The target is an ABM domain-containing protein from an Actinomycetes bacterium.

Target sequence: MILIAGSFPVDGTKREAIIEATSAVRVATLAEDGCFEYRFSFACDDDNTVLIFEEWRDQEALTAHFSTPHLAAFQGQMVQFLVGAPSIDRYEASSKGTLR

Starting antibody Fv (heavy-chain residues marked H:, light-chain L:, target residues unprefixed, each chain numbered sequentially): VH: EVQLQQSGPELVKPGASVKVSCKASGYTSTSNIIYWVKQSHGKSLEWIGYINTDTGFISYNQKFKGKATLTVDKSSSTAFMHLNSLTSEDSAVYYCARDDYTVTTVNSYWGQGTSVTVSS VL: DIVLTQSPASLAVSLGQRATISCKASQSLEGFFPPILNWYQQKPGQPPKLLIYAASYRQSAIPARFSGSGSGTDFTLNIHPVQEEDAATYYCQQDNGLLSTFGGGTKLEIK

Predicted starting complex, target first:
């Protein structure tokens, strides 16, 4: 399973537009085969930071995602809000379970 | 409907500087990104960088850092590219461009190009 | 930096036949801000014109004879049937939202 976690430095005064763009891409991405989670959040302590968390079945599913028109459109929209470079990491997870 | 109008051709000597302008009109999108591309005669396209005309954020191709400086005048909706310390390697057509993104579509708009000739 | 290698550098195709242009990336186009692969057409004395975005999606008003395909490192532009107005240079481009690169171009001639 592939996990993606990252942050985007943004102009937080554009909060409503950021929510609209991230909601649209989330809806489209969750319909893709092999997408288990695709969620944006604002950081609790920083209105100018958007976080992302994603879960993908495998690299094949993630690679197919990179060619979608909804991701390309979102990328162009999100660049409008950036005030610095995103920091995004990829993780390979051997298992997922409930934290007891 | 979006039009990008660039400044006219420049003939300059080595060591000089030039400032290319790119004025947007007919704006109907939410895009604030203007990017710049170099094309030397008979060669491929080289991406120089972009400027966000709203936030002022700039991203440069490392090759052009120190050579090109991107600025914007918000009041006139005009982006500028300043090229310094010109050499014959800088002789090219320079384009400004913008993409307009909606939820499902991408449109790309290009200026007519500005010819810069560096002649010794 | 992601290098895009186009092949062939030039080709001549008979009217009505198929033109196939390849673009190979030096590394897989992946990540959250994944580099997207676009195709441009440029005629002499004109700025480039976007044909295909995100590997396979035609720009509005682009004829159906243009199609794009591929993923990962290997991408293809097909033109079928080739028409006289398709004589141009074609460029692939990758764009990750912060940095972009172009392929070396492929010149298409109609013989």
């Amino acid at each position: 399973m592939i996990l993606i976690a990252g942050s985007f430095p943004v102009d937080g005064t554009k909060r409503e537009a950021i929510i609209e763009a991230t909601s649209a891409v989330r809806v489209a991405t969750l319909a893709e085969d092999g997408c288990f989670e695709y969620r944006f959040s604002f950081a609790c302590d920083d209105d100018n930071t958007v976080l992302i968390f994603e879960e993908w079945r495998d690299q094949e599913a993630l690679t197919a995602h990179f060619s979608t028109p909804h991701l390309a459109a979102f990328q162009g929209q999100m660049v409008q809000f950036l005030v610095g470079a995103p920091s995004i990491d990829r993780y390979e997870a051997s298992s997922k379970g409930t934290l007891r | 409907e979006v039009q990008l109008q660039q400044s006219g051709p420049e003939l300059v000597k080595p060591g000089a500087s030039v400032k290319v302008s790119c004025k947007a009109s007919g704006y109907t999108s939410t895009s604030n990104i203007i990017y710049w591309v170099k094309q030397s005669h008979g060669k491929s396209l080289e991406w120089i960088g972009y400027i966000n005309t709203d936030t002022g954020f700039i991203s440069y191709n490392q090759k052009f850092k120190g050579k090109a400086t991107l600025t914007v005048d918000k009041s006139s909706s005009t982006a500028f590219m300043h090229l310094n310390s010109l050499t014959s390697e800088d002789s090219a057509v320079y384009y400004c461009a913008r993409d307009d993104y909606t939820v499902t579509t991408v449109n790309s708009y290009w200026g007519q190009g500005t010819s810069v000739t560096v002649s010794s | 930096d992601i290098v895009l290698t186009q092949s062939p550098a030039s080709l001549a195709v008979s009217l009505g036949q198929r033109a196939t242009i390849s673009c190979k990336a030096s590394q897989s186009l992946e990540g959250f801000f994944p580099p997207i692969l676009n195709w441009y057409q440029q005629k002499p004395g004109q700025p480039p014109k976007l044909l295909i975005y995100a590997a396979s999606y035609r720009q509005s008003a682009i004829p159906a004879r243009f199609s794009g395909s591929g993923s990962g490192t290997d991408f293809t532009l097909n033109i079928h049937p080739v028409q006289e107005e398709d004589a141009a240079t074609y460029y692939c481009q990758q764009d990750n939202g912060l940095l972009s690169t172009f392929g070396g171009g492929t010149k298409l001639e109609i013989k």

Every structure and effect described here is predicted, and none comes from a binding measurement.

## Variant 1

What does L:Tyr57His do in CDR-L2?

Result: Predicted stability is unchanged. Tyrosine lies against Thr68 and Pro69, while the smaller histidine keeps only Pro69, and L:Phe32 loses Phe8. Neither lost contact seems essential. The starting design remains the parent.

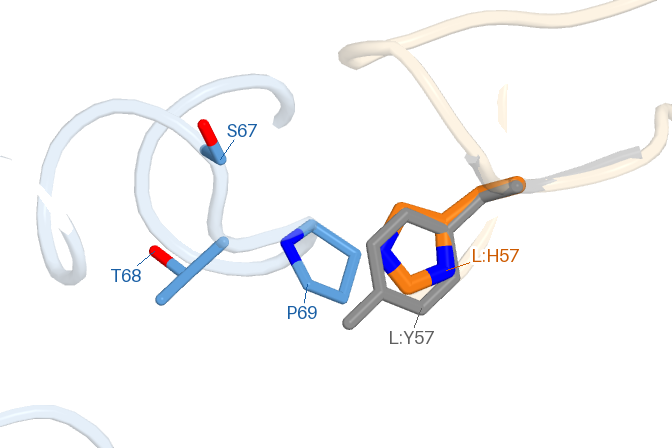
L:Tyr57His beside Ser67, Thr68 and Pro69, with the old side chain gray, the new one orange and target residues blue. These views use one predicted model apiece and draw its polar contacts as dashes; the discussion ignores those that don't recur across predictions.

## Variant 2

How do L:Phe33Val and L:Leu98Thr fare together?

Result: The pair is predicted to destabilize the complex and is dropped. In the parent, L:Phe33 in CDR-L1 meets Phe8, Gln75, Met78 and Leu82, and L:Leu98 in CDR-L3 covers Ala85 and Pro86. The variant cannot be placed reliably. Lost hydrophobic bulk is a plausible cause, though neither substitution can be singled out.

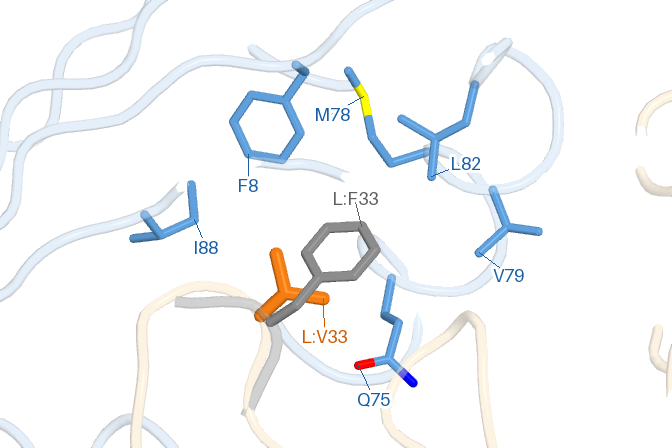
L:Phe33Val near Phe8, Gln75, Met78 and Leu82.

## Variant 3

What happens with L:Phe33His?

Result: The complex is predicted to be about as stable, and the parent stays. Histidine trades phenylalanine's four partners for Leu71, while L:Pro34 loses Leu71 and L:Tyr53 loses Pro69. The contacts do not explain why this costs so little.

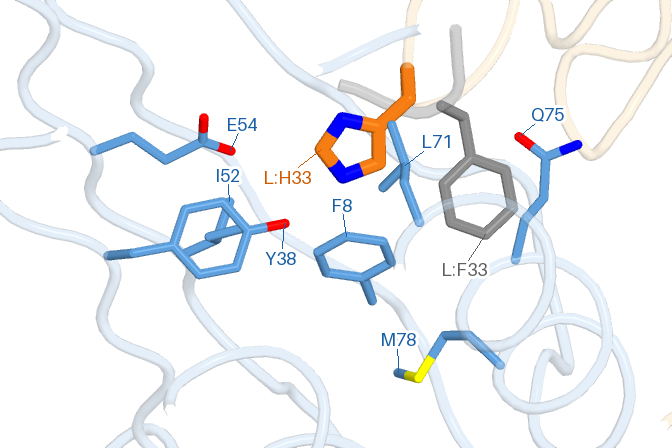
L:Phe33His with Phe8, Leu71, Gln75 and Met78.

## Variant 4

What is the effect of L:Gly31Phe in CDR-L1?

Result: The substitution is predicted to be neutral and is not kept. Glycine only grazes Phe66, and the new ring finds no lasting partner, so its hydrophobic surface apparently goes unused. L:Tyr53 loses Pro69.

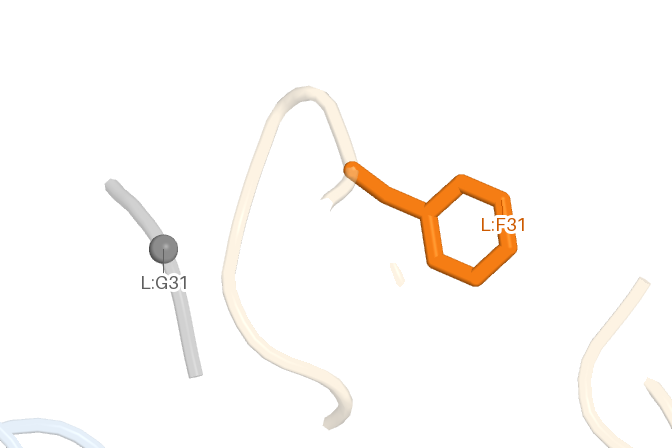
L:Gly31Phe, with the old binder overlaid on the new pose and no target residue near enough to draw.

## Variant 5

What comes of combining H:Phe57Trp and L:Gly31Glu?

Result: No real change is predicted, so the parent stands. In CDR-H2, the larger ring adds Leu82 and Ala85 to the existing Val83 and Gly84 contacts. Glutamate, like glycine, just brushes Phe66, while neighboring L:Glu30 gains a hydrogen bond to Thr63. The extra contacts bring no net benefit.

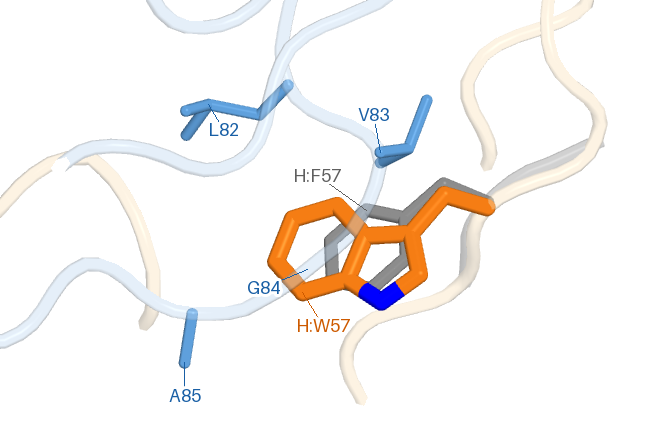
H:Phe57Trp along Leu82, Val83, Gly84 and Ala85.

## Variant 6

How does the complex respond to H:Thr55Ile in CDR-H2?

Result: Isoleucine is predicted to stabilize the complex, and this variant becomes the parent. Threonine rests on Val83, whereas isoleucine leans against Asp11, and L:Tyr53 loses Pro69. A nonpolar group may suit this spot better than a hydroxyl, which is costly to shield from water.

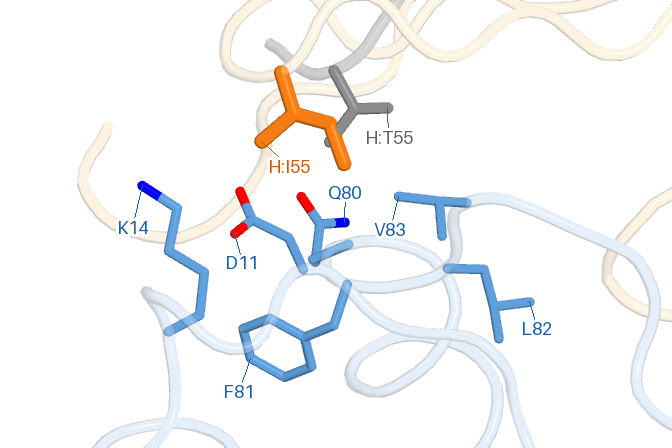
H:Thr55Ile among Asp11, Lys14, Phe81 and Val83.

## Variant 7

What follows from L:Leu29Asp in CDR-L1?

Result: Stabilization is predicted, and the substitution is carried forward. Neither side chain holds a steady target contact, so the effect is presumably indirect. H:Ile33 gains Gln80, and in CDR-H3, H:Tyr101 gains Gln77 and H:Val103 gains Ala24. Meanwhile H:Phe57 loses Leu82 and Gly84, and L:Asp95 loses its backbone hydrogen bond to Gln75.

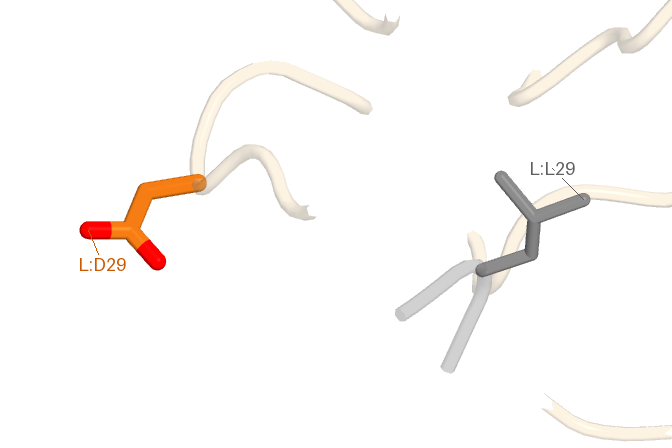
L:Leu29Asp, with the old binder overlaid on the new pose and no target residue within drawing range.

## Variant 8

What do L:Phe33Trp, L:Pro34Ala, L:Tyr57His and L:Asn96Asp do as a set?

Result: Together they are predicted to stabilize the complex, and all four enter the parent. Tryptophan keeps Phe8, Gln75 and Met78, exchanging Val79 and Leu82 for Ile88. Alanine contacts Phe66 and Leu71, without proline's backbone hydrogen bond to Gln75. Histidine retains Pro69 but gives up a hydrogen bond to the Ser67 backbone. Aspartate, in CDR-L3, skims Gln75 where asparagine had no steady partner.

Elsewhere, H:Phe57 recovers Leu82 and Gly84, while the Gln77 and Ala24 contacts lapse. CDR-L1 may fit the hydrophobic surface better, but no single substitution can be credited.

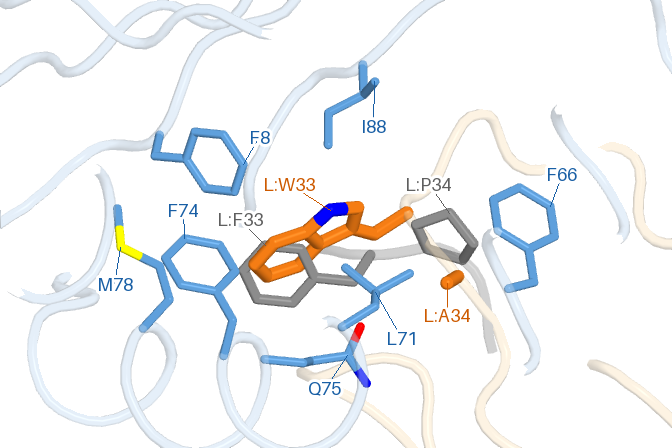
L:Phe33Trp and L:Pro34Ala near Phe8, Phe66, Leu71, Met78 and Ile88, with the old binder overlaid on the new pose.

## Variant 9

Where do H:Asn52Tyr and H:Thr104Val lead?

Result: They are predicted to destabilize the complex greatly and are discarded. In the parent, H:Asn52 in CDR-H2 hydrogen-bonds to the Gln80 backbone, and H:Thr104 in CDR-H3 only grazes Pro69. No dependable pose emerges for the variant. A bulky ring may be unable to replace the short amide, although the valine could also contribute.

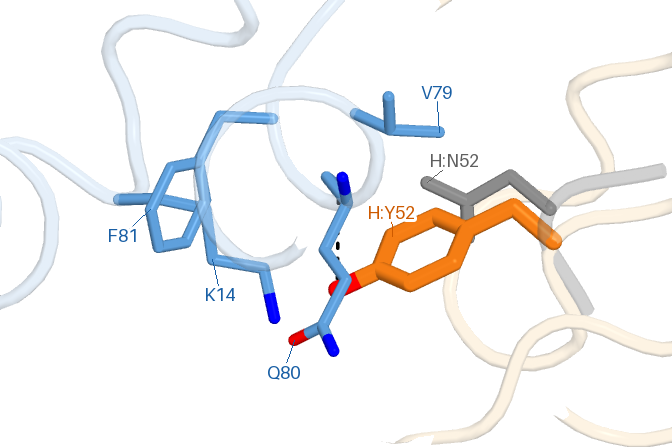
H:Asn52Tyr beside Lys14, Val79, Gln80 and Phe81.

## Variant 10

What does H:Ile55Val change?

Result: Predicted stability holds level, and isoleucine stays. In the current parent it touches Asp11, Lys14 and Phe81, whereas valine touches Asp11 and Val83. Since valine resembles the original threonine in shape, nonpolar character seems to matter more here than length.

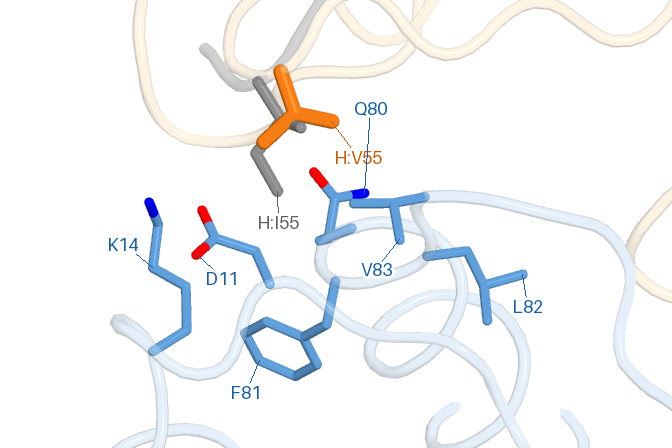
H:Ile55Val among Asp11, Lys14, Phe81 and Val83.

## Variant 11

How do H:Ile33Lys, H:Thr105Asp, L:Pro35Val and L:Leu98Ile act in combination?

Result: A large destabilization is predicted, and none is retained. In CDR-H1, isoleucine sits against Val79, but lysine only brushes Val79 and Gln80. H:105 has no steady contact before or after, and L:35 still just grazes Phe66. L:Ile98 adds Leu82 and Pro86 to leucine's Ala85 contact, while H:Phe57 loses Leu82. A charge beside hydrophobic Val79 is a likely culprit, though it is not tested alone.

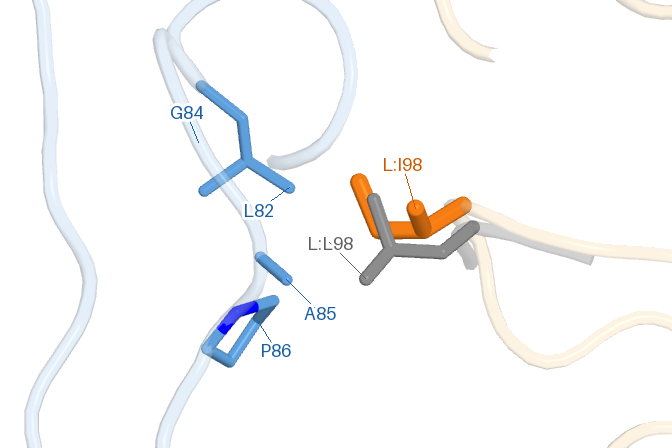
L:Leu98Ile near Leu82, Gly84, Ala85 and Pro86.

## Variant 12

What about H:Tyr50Arg with L:Asp96Glu?

Result: The prediction is essentially unchanged, as is the parent. Arginine loosens tyrosine's contact with Val79, and glutamate skims Gln75 as aspartate does. L:Trp33 gains Val79, L:Phe32 gains Ala85 and L:Leu98 gains Leu82, perhaps compensating.

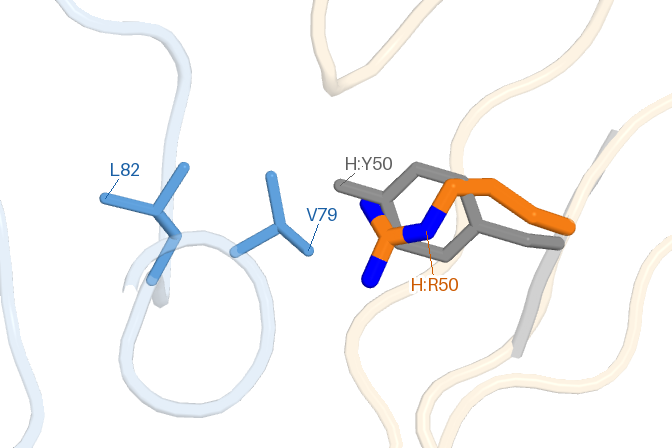
H:Tyr50Arg beside Val79 and Leu82.

## Variant 13

What results from H:Asn32Val and L:Phe32His?

Result: This pair is predicted to stabilize the complex and joins the parent. In CDR-H1, valine preserves the backbone hydrogen bond to Gln80, which needs no polar side chain, and also nestles against that residue. L:Phe32 by now only grazes Ile88, and histidine has no steady contact. The Gln77 and Ala24 contacts return, and L:Ala34 gains a backbone hydrogen bond to Gln75. Either substitution could be responsible.

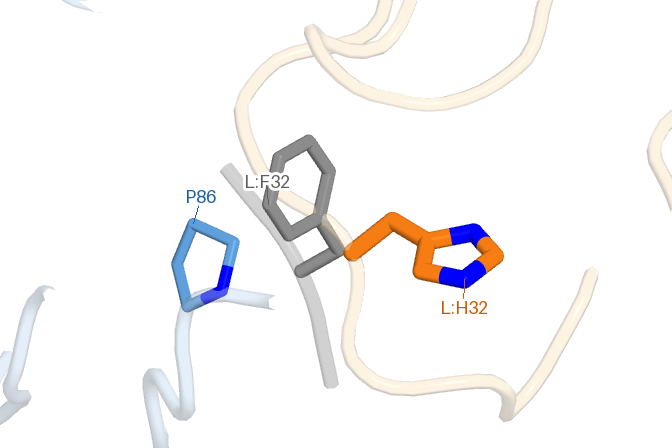
L:Phe32His near Pro86.

## Variant 14

What does L:Ala54Leu do in CDR-L2?

Result: Leucine is predicted to destabilize the complex sharply and is set aside. Alanine lightly touches Ser67, Thr68, Pro69 and Ala72, while leucine presses on the last three. CDR-H3 loses Gln77, Ala24 and His70, suggesting that added bulk shifts the target away from that loop.

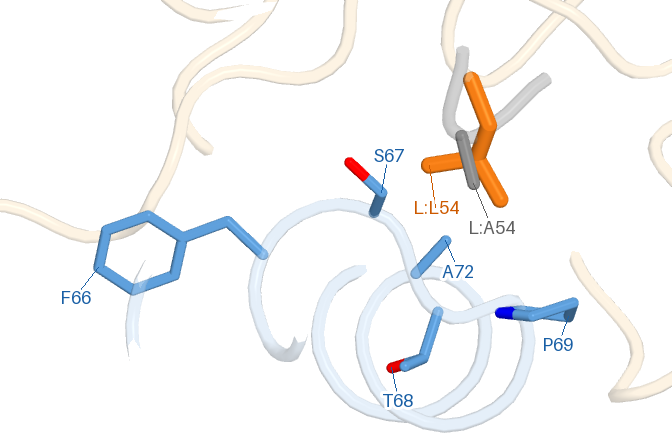
L:Ala54Leu facing Ser67, Thr68, Pro69 and Ala72.

## Variant 15

How does L:Ala54Trp fare?

Result: The complex is predicted to be destabilized, so alanine stays. Tryptophan replaces alanine's light touches with firmer contacts to Pro69, Ala72 and Ala73, but H:Ile33 loses Val79 and H:Tyr101 loses Ala73 and Gln77. Crowding again seems likely, though size alone cannot explain why leucine does worse.

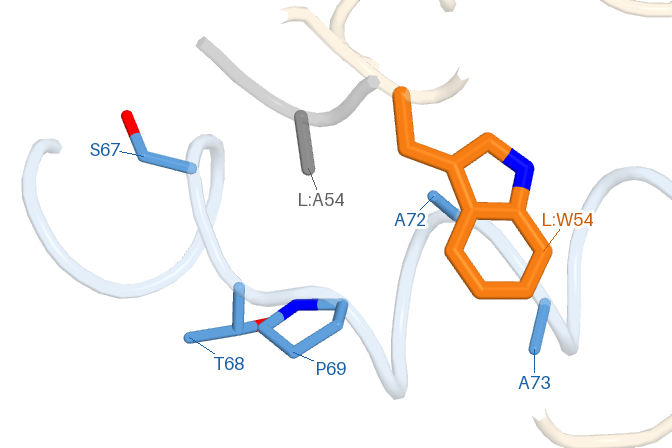
L:Ala54Trp facing Pro69, Ala72 and Ala73.

## What the target wants

Variant 13 is the best overall, with a confidently modelled complex predicted to be far more stable than the starting one. It carries H:Asn32Val, H:Thr55Ile, L:Leu29Asp, L:Phe32His, L:Phe33Trp, L:Pro34Ala, L:Tyr57His and L:Asn96Asp.

Final sequence: VH: EVQLQQSGPELVKPGASVKVSCKASGYTSTSVIIYWVKQSHGKSLEWIGYINTDIGFISYNQKFKGKATLTVDKSSSTAFMHLNSLTSEDSAVYYCARDDYTVTTVNSYWGQGTSVTVSS VL: DIVLTQSPASLAVSLGQRATISCKASQSDEGHWAPILNWYQQKPGQPPKLLIYAASHRQSAIPARFSGSGSGTDFTLNIHPVQEEDAATYYCQQDDGLLSTFGGGTKLEIK

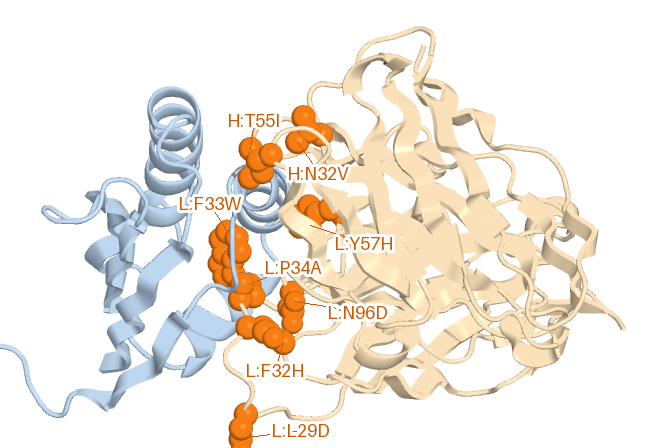
The final complex, with the target pale blue, the binder pale orange and side chains differing from the start as orange spheres.

The predictions favor hydrophobic coverage of the target's helical face and adjoining loop. An aromatic ring at L:33 suits the patch formed by Phe8, Phe74, Met78 and Ile88, with L:Ala34, L:Pro35 and L:Ile36 covering Phe66, Leu71 and Ala72. Nonpolar side chains suit H:33 against Val79, H:55 near Asp11 and Phe81, and L:98 over Ala85 and Pro86. Rings at H:57 and H:101 cover the Leu82 to Gly84 stretch and the helix around Gly76, respectively.

The modelled polar anchors are the hydrogen bond from H:Asn52 to the Gln80 backbone, backbone hydrogen bonds from H:Val32 to Gln80 and from L:Ala34 and L:Asp95 to Gln75, and a salt bridge between H:Asp54 and Lys14. Away from direct contact, aspartate is favored over leucine at L:29.

The clearest thing to avoid is bulk at L:54, where added local contacts come with heavy-chain losses. More tentatively, since each is tested only in combination, the predictions argue against a large ring at H:52, a charge at H:33, and shrinking L:33 and L:98 together.